# Refining a nanobody against a Trichonephila C2 domain-containing protein

The starting design is a 113-residue nanobody that sits against a C2 domain-containing protein from Trichonephila, using framework residues as well as its CDR loops. All structures and outcomes here are computed, with a prediction model's rating of the interface standing in for experiment.

Target, possibly a single domain of the protein: MGRIFFVVYYENQEEKLHLFIKEVAFIQGRTGVTKIRNPFIRIYLLPQGKIFATTKVHFETLSPEYNEKFSEKILYHELEKTFLRFLLCDKMDDETYVSFGHVTVPLTEKNMRRNKMTWRDFERH

Starting nanobody, numbered sequentially rather than by an antibody scheme: EVQLVESGGGVVQPGGSLRLSCVASRIDLDDSALAWYRQTPGNQRDWLATIESDGKILYADSVKGRFTVSRDNAKNTVYLQMNSLRPEDTALYYCRDYQYFYWGQGTLVTVSS

The predicted pose of the binder on its target:
């Protein structure tokens, strides 16, 4: 369904969660007449459901290179209870969007490494 | 330094076949997926196929059944076998790694009668 490449890490001194989204690759096209997509990612912190960030929309591509950085303040002991959720979205011609994939990552020590690119495959809705 | 070098492009008639190679330097194929893309003038690069670090292969719908990916770990090389070629397949073909995110320089494929 698509693969997100990202770095996430926690900065103790500033008490910030940092997220770098490199790209999403191997996106499957639409099933209709227009097969290309306009992909972007909505990022949430769970269980609160708070939006963490939204990437820019890339138009007419199935392998968008975002190279976008985001950060937000969060207390360290809240990380144990928090999940990072990526929603893979497609911007439609009428300015609406549809979400067509998701993946949720627990914010554990092993998943948060400053210089370590990691990846997850999106699951279909 | 990390390097990806494509080769095997050329001119071929419709219905013909061509085999492309991507030689990777300083990238361990057991640790990285590699993918084939193509690009026509005025357009973005289109994903064609991927071989995973574990050997699993994914194809874009547009080339499924006509293109086949394989690899040779001893030569650190990934191949793209293209069959039943059409004029629409004329493009510059690239490989890309997913450990360091480099592109090769591309190899030109021209399908014309």
């Amino acid at each position: 369904m698509g693969r997100i490449f990202f770095v996430v890490y926690y900065e103790n001194q500033e008490e910030k969660l940092h997220l770098f989204i490199k790209e999403v690759a191997f996106i499957q096209g639409r099933t209709g007449v227009t097969k290309i997509r306009n992909p972007f990612i909505r990022i949430y912190l769970l269980p609160q459901g708070k939006i963490f960030a939204t990437t820019k929309v890339h138009f007419e591509t199935l392998s968008p290179e975002y190279n976008e950085k985001f950060s937000e303040k969060i207390l360290y002991h809240e990380l144990e209870k928090t999940f990072l959720r990526f929603l893979l979205c497609d911007k439609m011609d009428d300015e609406t969007y549809v979400s067509f994939g998701h993946v949720t990552v627990p914010l554990t020590e092993k998943n948060m490494r400053r210089n370590k690119m990691t990846w997850r495959d999106f699951e279909r809705h | 330094e990390v390097q990806l070098v494509e080769s095997g492009g050329g001119v071929v008639q419709p219905g013909g076949s061509l085999r492309l190679s991507c030689v990777a330097s300083r990238i361990d194929l057991d640790d990285s997926a590699l993918a084939w893309y193509r690009q026509t003038p005025g357009n973005q690069r289109d994903w064609l196929a991927t071989i995973e670090s574990d050997g699993k292969i994914l194809y874009a719908d547009s080339v499924k059944g006509r293109f086949t990916v394989s690899r040779d770990n001893a030569k650190n090389t990934v191949y793209l076998q293209m069959n039943s070629l059409r004029p629409e397949d004329t493009a510059l073909y690239y490989c890309r790694d997913y450990q360091y995110f480099y592109w090769g320089q591309g190899t030109l494929v021209t399908v014309s009668s």

The nanobody's Trp47, Thr50 and Tyr98 surround Phe26 on a target loop. In CDR3, Tyr98 and Phe101 both meet the target's Phe5, while Arg96 forms salt bridges with the target's Glu23 and Glu65. Glu52 in CDR2 pairs with the target's Arg3. From the framework, Tyr37 rests on the target's Ser63, and Gln44 hydrogen-bonds to the backbone of its Phe59.

Each design alters the best one so far, called the template, and is compared with it.

## 1. Ala33→Thr and Leu58→Phe

This pair scores above the starting design. Neither original residue has a steady target contact. Thr33 in CDR1 now grazes the target's Arg3 and Phe26, and Phe58 in CDR2 lies against Phe26. The added aromatic contact is a plausible source of the gain, although the credit cannot be divided between simultaneous changes. Both enter the template.

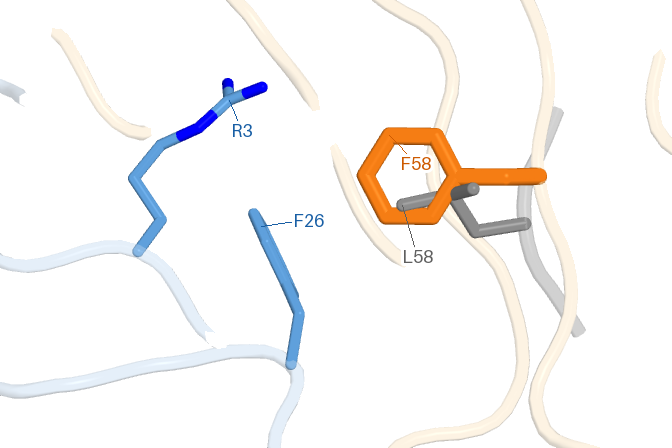
Leu58→Phe, with the old side chain in gray, the new one in orange, and the target's Arg3 and Phe26 in blue. Each close-up shows one of several predicted models, with close polar atoms joined by dashes; only those that persist from model to model count as bonds in the text.

## 2. Glu52→Asp and Phe101→Arg

The design is far inferior by the score, and the model cannot place it with confidence. In the template, Glu52 reaches the target's Arg3, and Phe101 nestles among its Phe5, Lys22, Glu23 and Met117. Aspartate keeps the charge but shortens the reach, while arginine replaces a nonpolar ring with a charged chain. Either could be responsible.

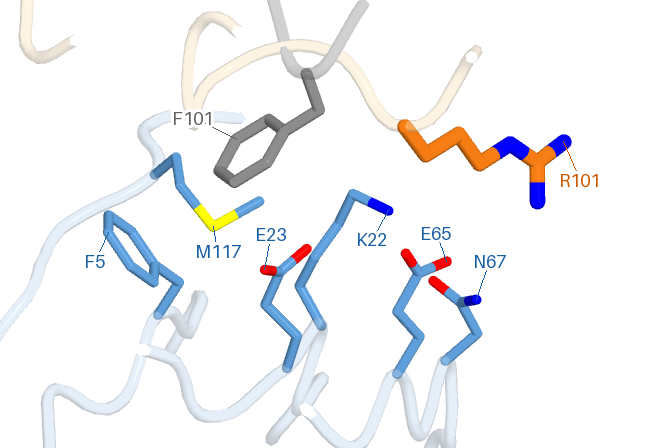
Phe101→Arg, overlaid on the template's pose, with the target's Phe5, Lys22, Glu23 and Met117.

## 3. Tyr59→Trp

Tryptophan is superior by the score. This CDR2 residue hydrogen-bonds to the target's Gln28 both before and after, but does so through its backbone, so the contacts do not explain the gain. Trp59 joins the template.

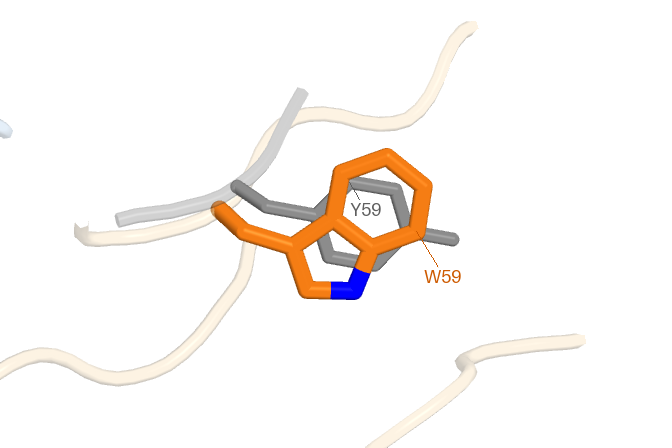
Tyr59→Trp, with no target residue close enough to be drawn.

## 4. Tyr98→Ile

With isoleucine, the design scores far below the template. Tyr98 spans the target's Phe5, Ala25 and Phe26, whereas Ile98 keeps the two phenylalanines but loses Ala25. The nanobody's Arg96 also no longer lies near the target's Lys22, yet losing that potential repulsion does not rescue the design. A broad, flat ring appears to fit this surface better than a compact, branched chain.

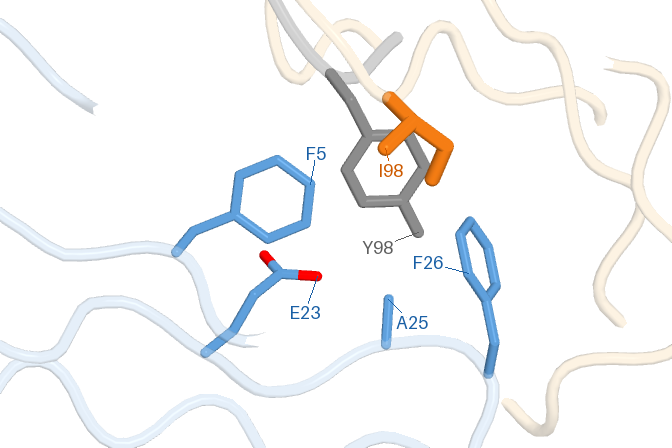
Tyr98→Ile, with the target's Phe5, Glu23, Ala25 and Phe26.

## 5. Phe101→Asn

Asparagine is much inferior by the score and leaves the placement uncertain. A small polar amide probably cannot replace the ring's contact with the target's Phe5 and Met117, or with the neighboring Lys22 and Glu23.

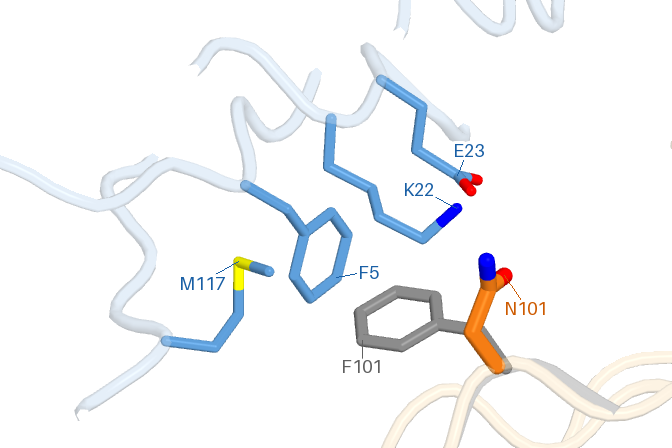
Phe101→Asn, superimposed on the template's pose, beside the target's Phe5, Lys22, Glu23 and Met117.

## 6. Arg96→Glu

The charge reversal scores far below the template, with no dependable docking. Arg96 lies close to the target's positive Lys22 but pairs with its negative Glu23 and Glu65. Glutamate might suit the lysine, but it would face two like charges in place of two salt bridges.

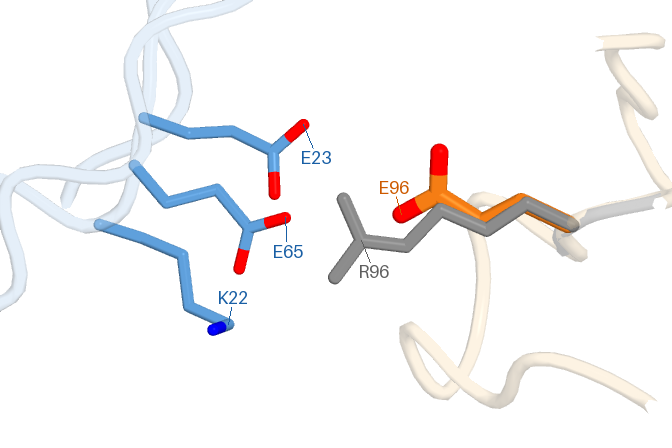
Arg96→Glu, set on the template's pose, with the target's Lys22, Glu23 and Glu65.

## 7. Tyr98→Glu

By the score, this design is greatly inferior, and no reliable complex emerges. The target's Phe5, Ala25 and Phe26 offer a nonpolar surface. Covering it with a carboxylate instead of a ring would likely sacrifice packing and strip water from a charged group.

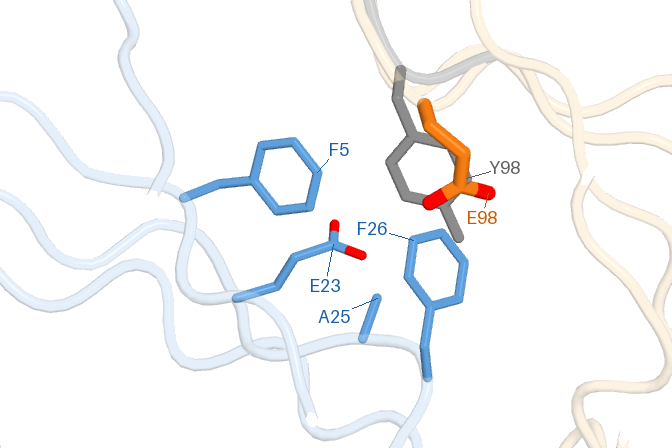
Tyr98→Glu, overlaid on the template's pose, with the target's Phe5, Glu23, Ala25 and Phe26.

## 8. Phe101→Thr

Threonine scores far below phenylalanine, and the model settles on no convincing arrangement. Its short, partly polar side chain is presumably unable to cover the patch between the target's Phe5 and Met117.

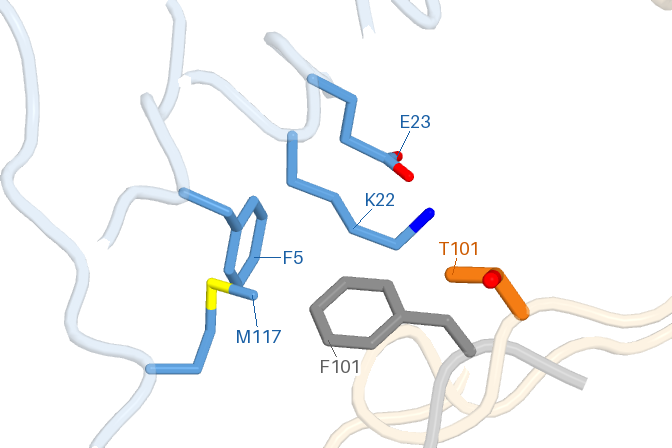
Phe101→Thr, placed on the template's pose, near the target's Phe5, Lys22, Glu23 and Met117.

## 9. Arg96→Lys and Tyr98→Val

Together these changes are inferior by the score. Lys96 keeps the salt bridge to the target's Glu23 but loses Glu65 and is no longer near Lys22. Arginine's forked end may be better able to engage two acids at once. Val98, like isoleucine, touches the target's Phe5 and Phe26 but misses Ala25. The contacts leave open how the loss is shared, and why it is smaller than with Ile98 alone.

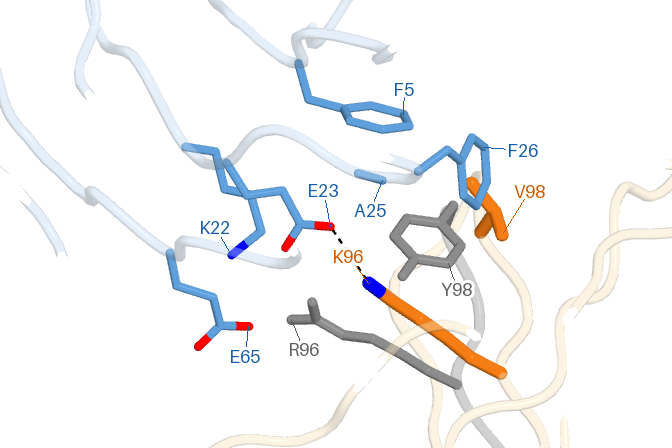
Arg96→Lys and Tyr98→Val, with the target's Phe5, Glu23, Ala25, Phe26 and Glu65.

## 10. Thr33→Ile and Phe58→Lys

This design scores below the template. Ile33 exchanges light contact with the target's Arg3 and Phe26 for packing against its Trp119. Lys58 gains a salt bridge to the target's Asp121, but gives up Phe26 and comes near the like-charged Arg3. The new contacts apparently fail to repay these costs, though neither change can be blamed separately.

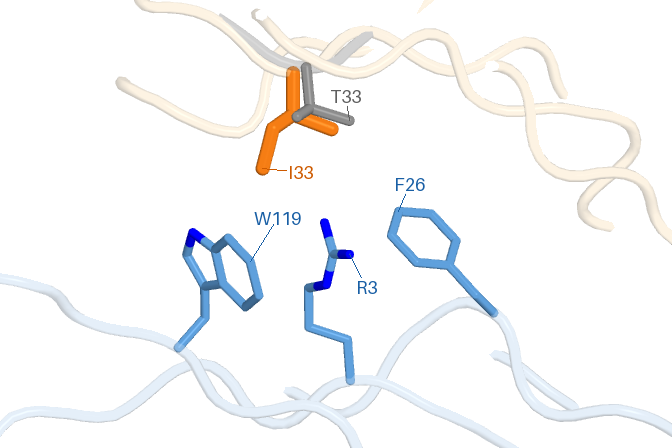
Thr33→Ile, with the target's Arg3, Phe26 and Trp119.

## 11. Arg96→Phe

Phenylalanine here is far inferior by the score, and the docking becomes doubtful. The ring has bulk but no charge to offer the target's Glu23 and Glu65, which suggests that filling the space is not enough.

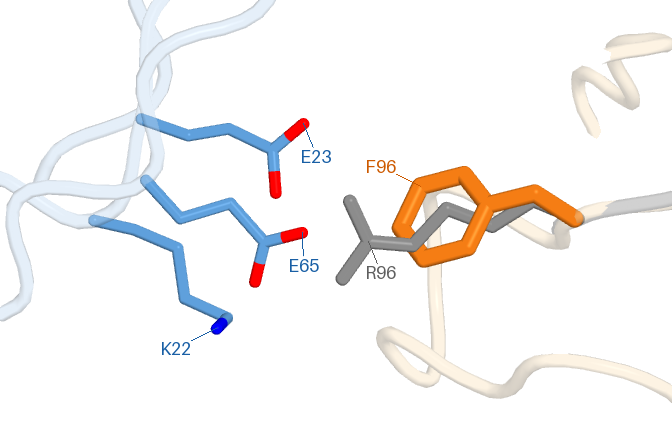
Arg96→Phe, superimposed on the template's pose, beside the target's Lys22, Glu23 and Glu65.

## 12. Arg96→Pro and Tyr98→Asp

The combination scores far below the template and cannot be positioned reliably. Proline removes the charge that pairs with the target's Glu23 and Glu65, and may distort the CDR3 backbone. Aspartate removes the ring that covers the target's Phe5, Ala25 and Phe26. Either loss might suffice.

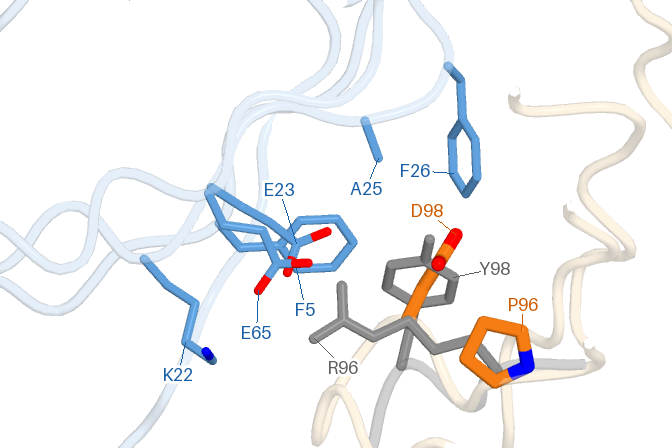
Arg96→Pro and Tyr98→Asp, set on the template's pose, with the target's Phe5, Glu23, Ala25, Phe26 and Glu65.

## 13. Phe101→Leu

Leucine is greatly inferior by the score, with no trustworthy placement. Since it is nonpolar, hydrophobicity alone seems insufficient beside the target's Phe5 and Met117. Taken with asparagine and threonine, it points to a need for the ring's size and flat shape.

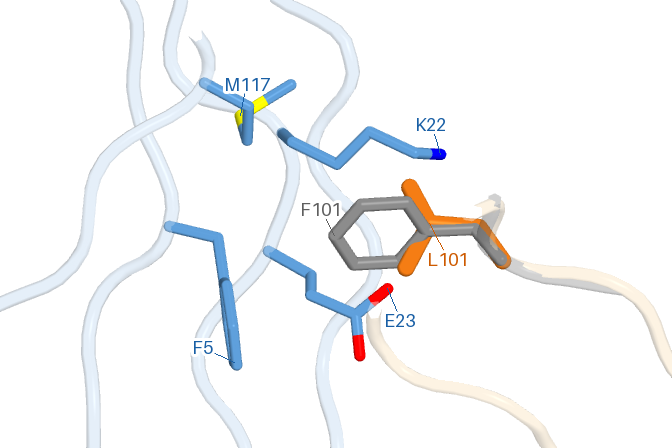
Phe101→Leu, overlaid on the template's pose, with the target's Phe5, Lys22, Glu23 and Met117.

## 14. Phe58→Tyr

Tyrosine scores below phenylalanine. With one added hydroxyl, the residue no longer lies against the target's Phe26 and only brushes its Arg3. Because this change is made alone, it supports the inference that the contact between Phe58 and Phe26 is useful, and that an aromatic ring does not guarantee it.

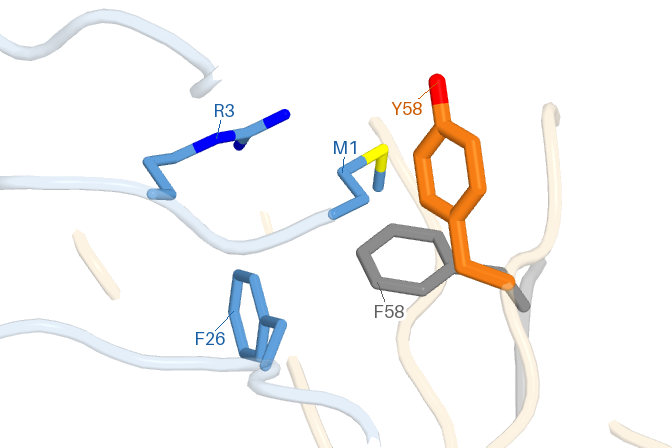
Phe58→Tyr, with the target's Met1, Arg3 and Phe26.

## 15. Arg96→Gln

The score places glutamine far below arginine, and the model finds no secure position for the nanobody. Glutamine can form hydrogen bonds, but not salt bridges with the target's Glu23 and Glu65. Of the replacements at this position, only lysine retains a credible complex, suggesting that positive charge is central.

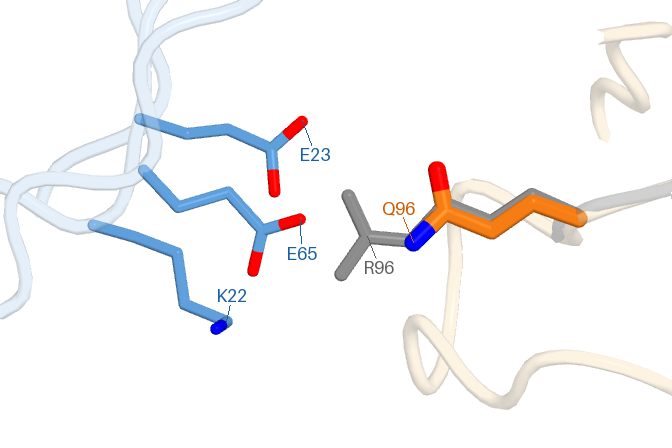
Arg96→Gln, placed on the template's pose, near the target's Lys22, Glu23 and Glu65.

## 16. Thr50→Val

Valine is superior by the score. Both residues touch the target's Phe26 from CDR2, but valine has a methyl in place of threonine's hydroxyl, which should suit a nonpolar ring. Other nanobody residues gain contacts too: Ala35 meets Phe26, Tyr37 hydrogen-bonds to the target's Ser63, and Trp47 to the backbone of its Ile27. The surfaces seem to settle together more closely. Val50 is carried into the template.

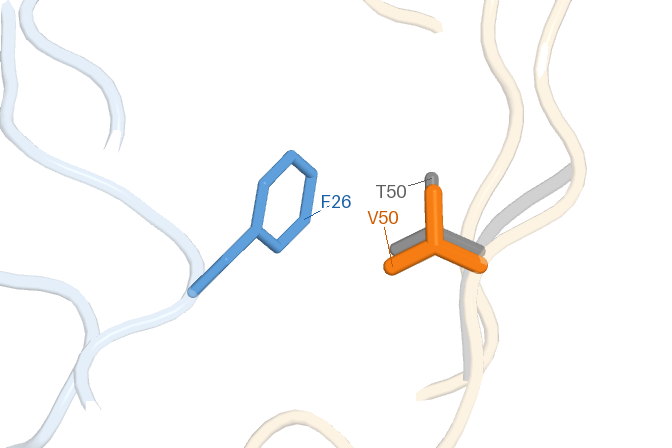
Thr50→Val, with the target's Phe26.

## 17. Asp31→Glu

The design scores about level with the template. Neither acid makes a steady target contact from this CDR1 position, so the extra length probably matters little. The template keeps Asp31.

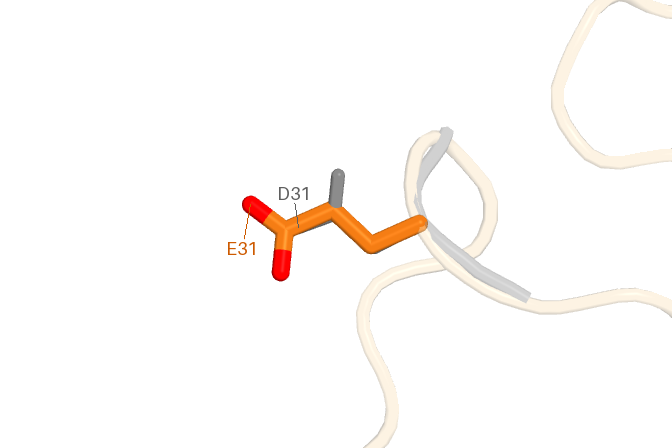
Asp31→Glu, with no target residue near enough to be shown.

## The final design

Design 16 is the best overall, carrying Ala33→Thr, Thr50→Val, Leu58→Phe and Tyr59→Trp. It scores far above the starting nanobody, and its interface is predicted with confidence.

Final sequence: EVQLVESGGGVVQPGGSLRLSCVASRIDLDDSTLAWYRQTPGNQRDWLAVIESDGKIFWADSVKGRFTVSRDNAKNTVYLQMNSLRPEDTALYYCRDYQYFYWGQGTLVTVSS

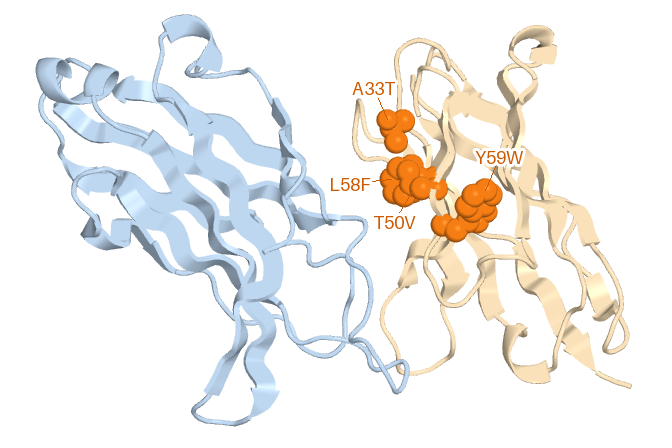
The final complex, with the target in pale blue, the nanobody in pale orange, and side chains that differ from the start as orange spheres.

## What this target wants from a binder

The predictions favor a nonpolar enclosure for the target's Phe26, built from the nanobody's Ala35, Trp47, Val50, Phe58 and Tyr98. At positions 50 and 58, valine and phenylalanine do better than their hydroxyl-bearing counterparts. Tryptophan is preferred to tyrosine at 59, for reasons the contacts do not reveal.

In CDR3, the predictions favor aromatic rings at 98 and 101 over the target's Phe5 and its neighbors, and arginine at 96 to bridge the target's Glu23 and Glu65. Smaller aliphatic, polar or charged replacements for those rings are best avoided, as are neutral or acidic residues at 96.

The salt bridge from Glu52 to the target's Arg3 and the framework hydrogen bonds from Tyr37, Gln44 and Trp47 are also present in the final model. Their individual worth is untested, so keeping them is the cautious choice.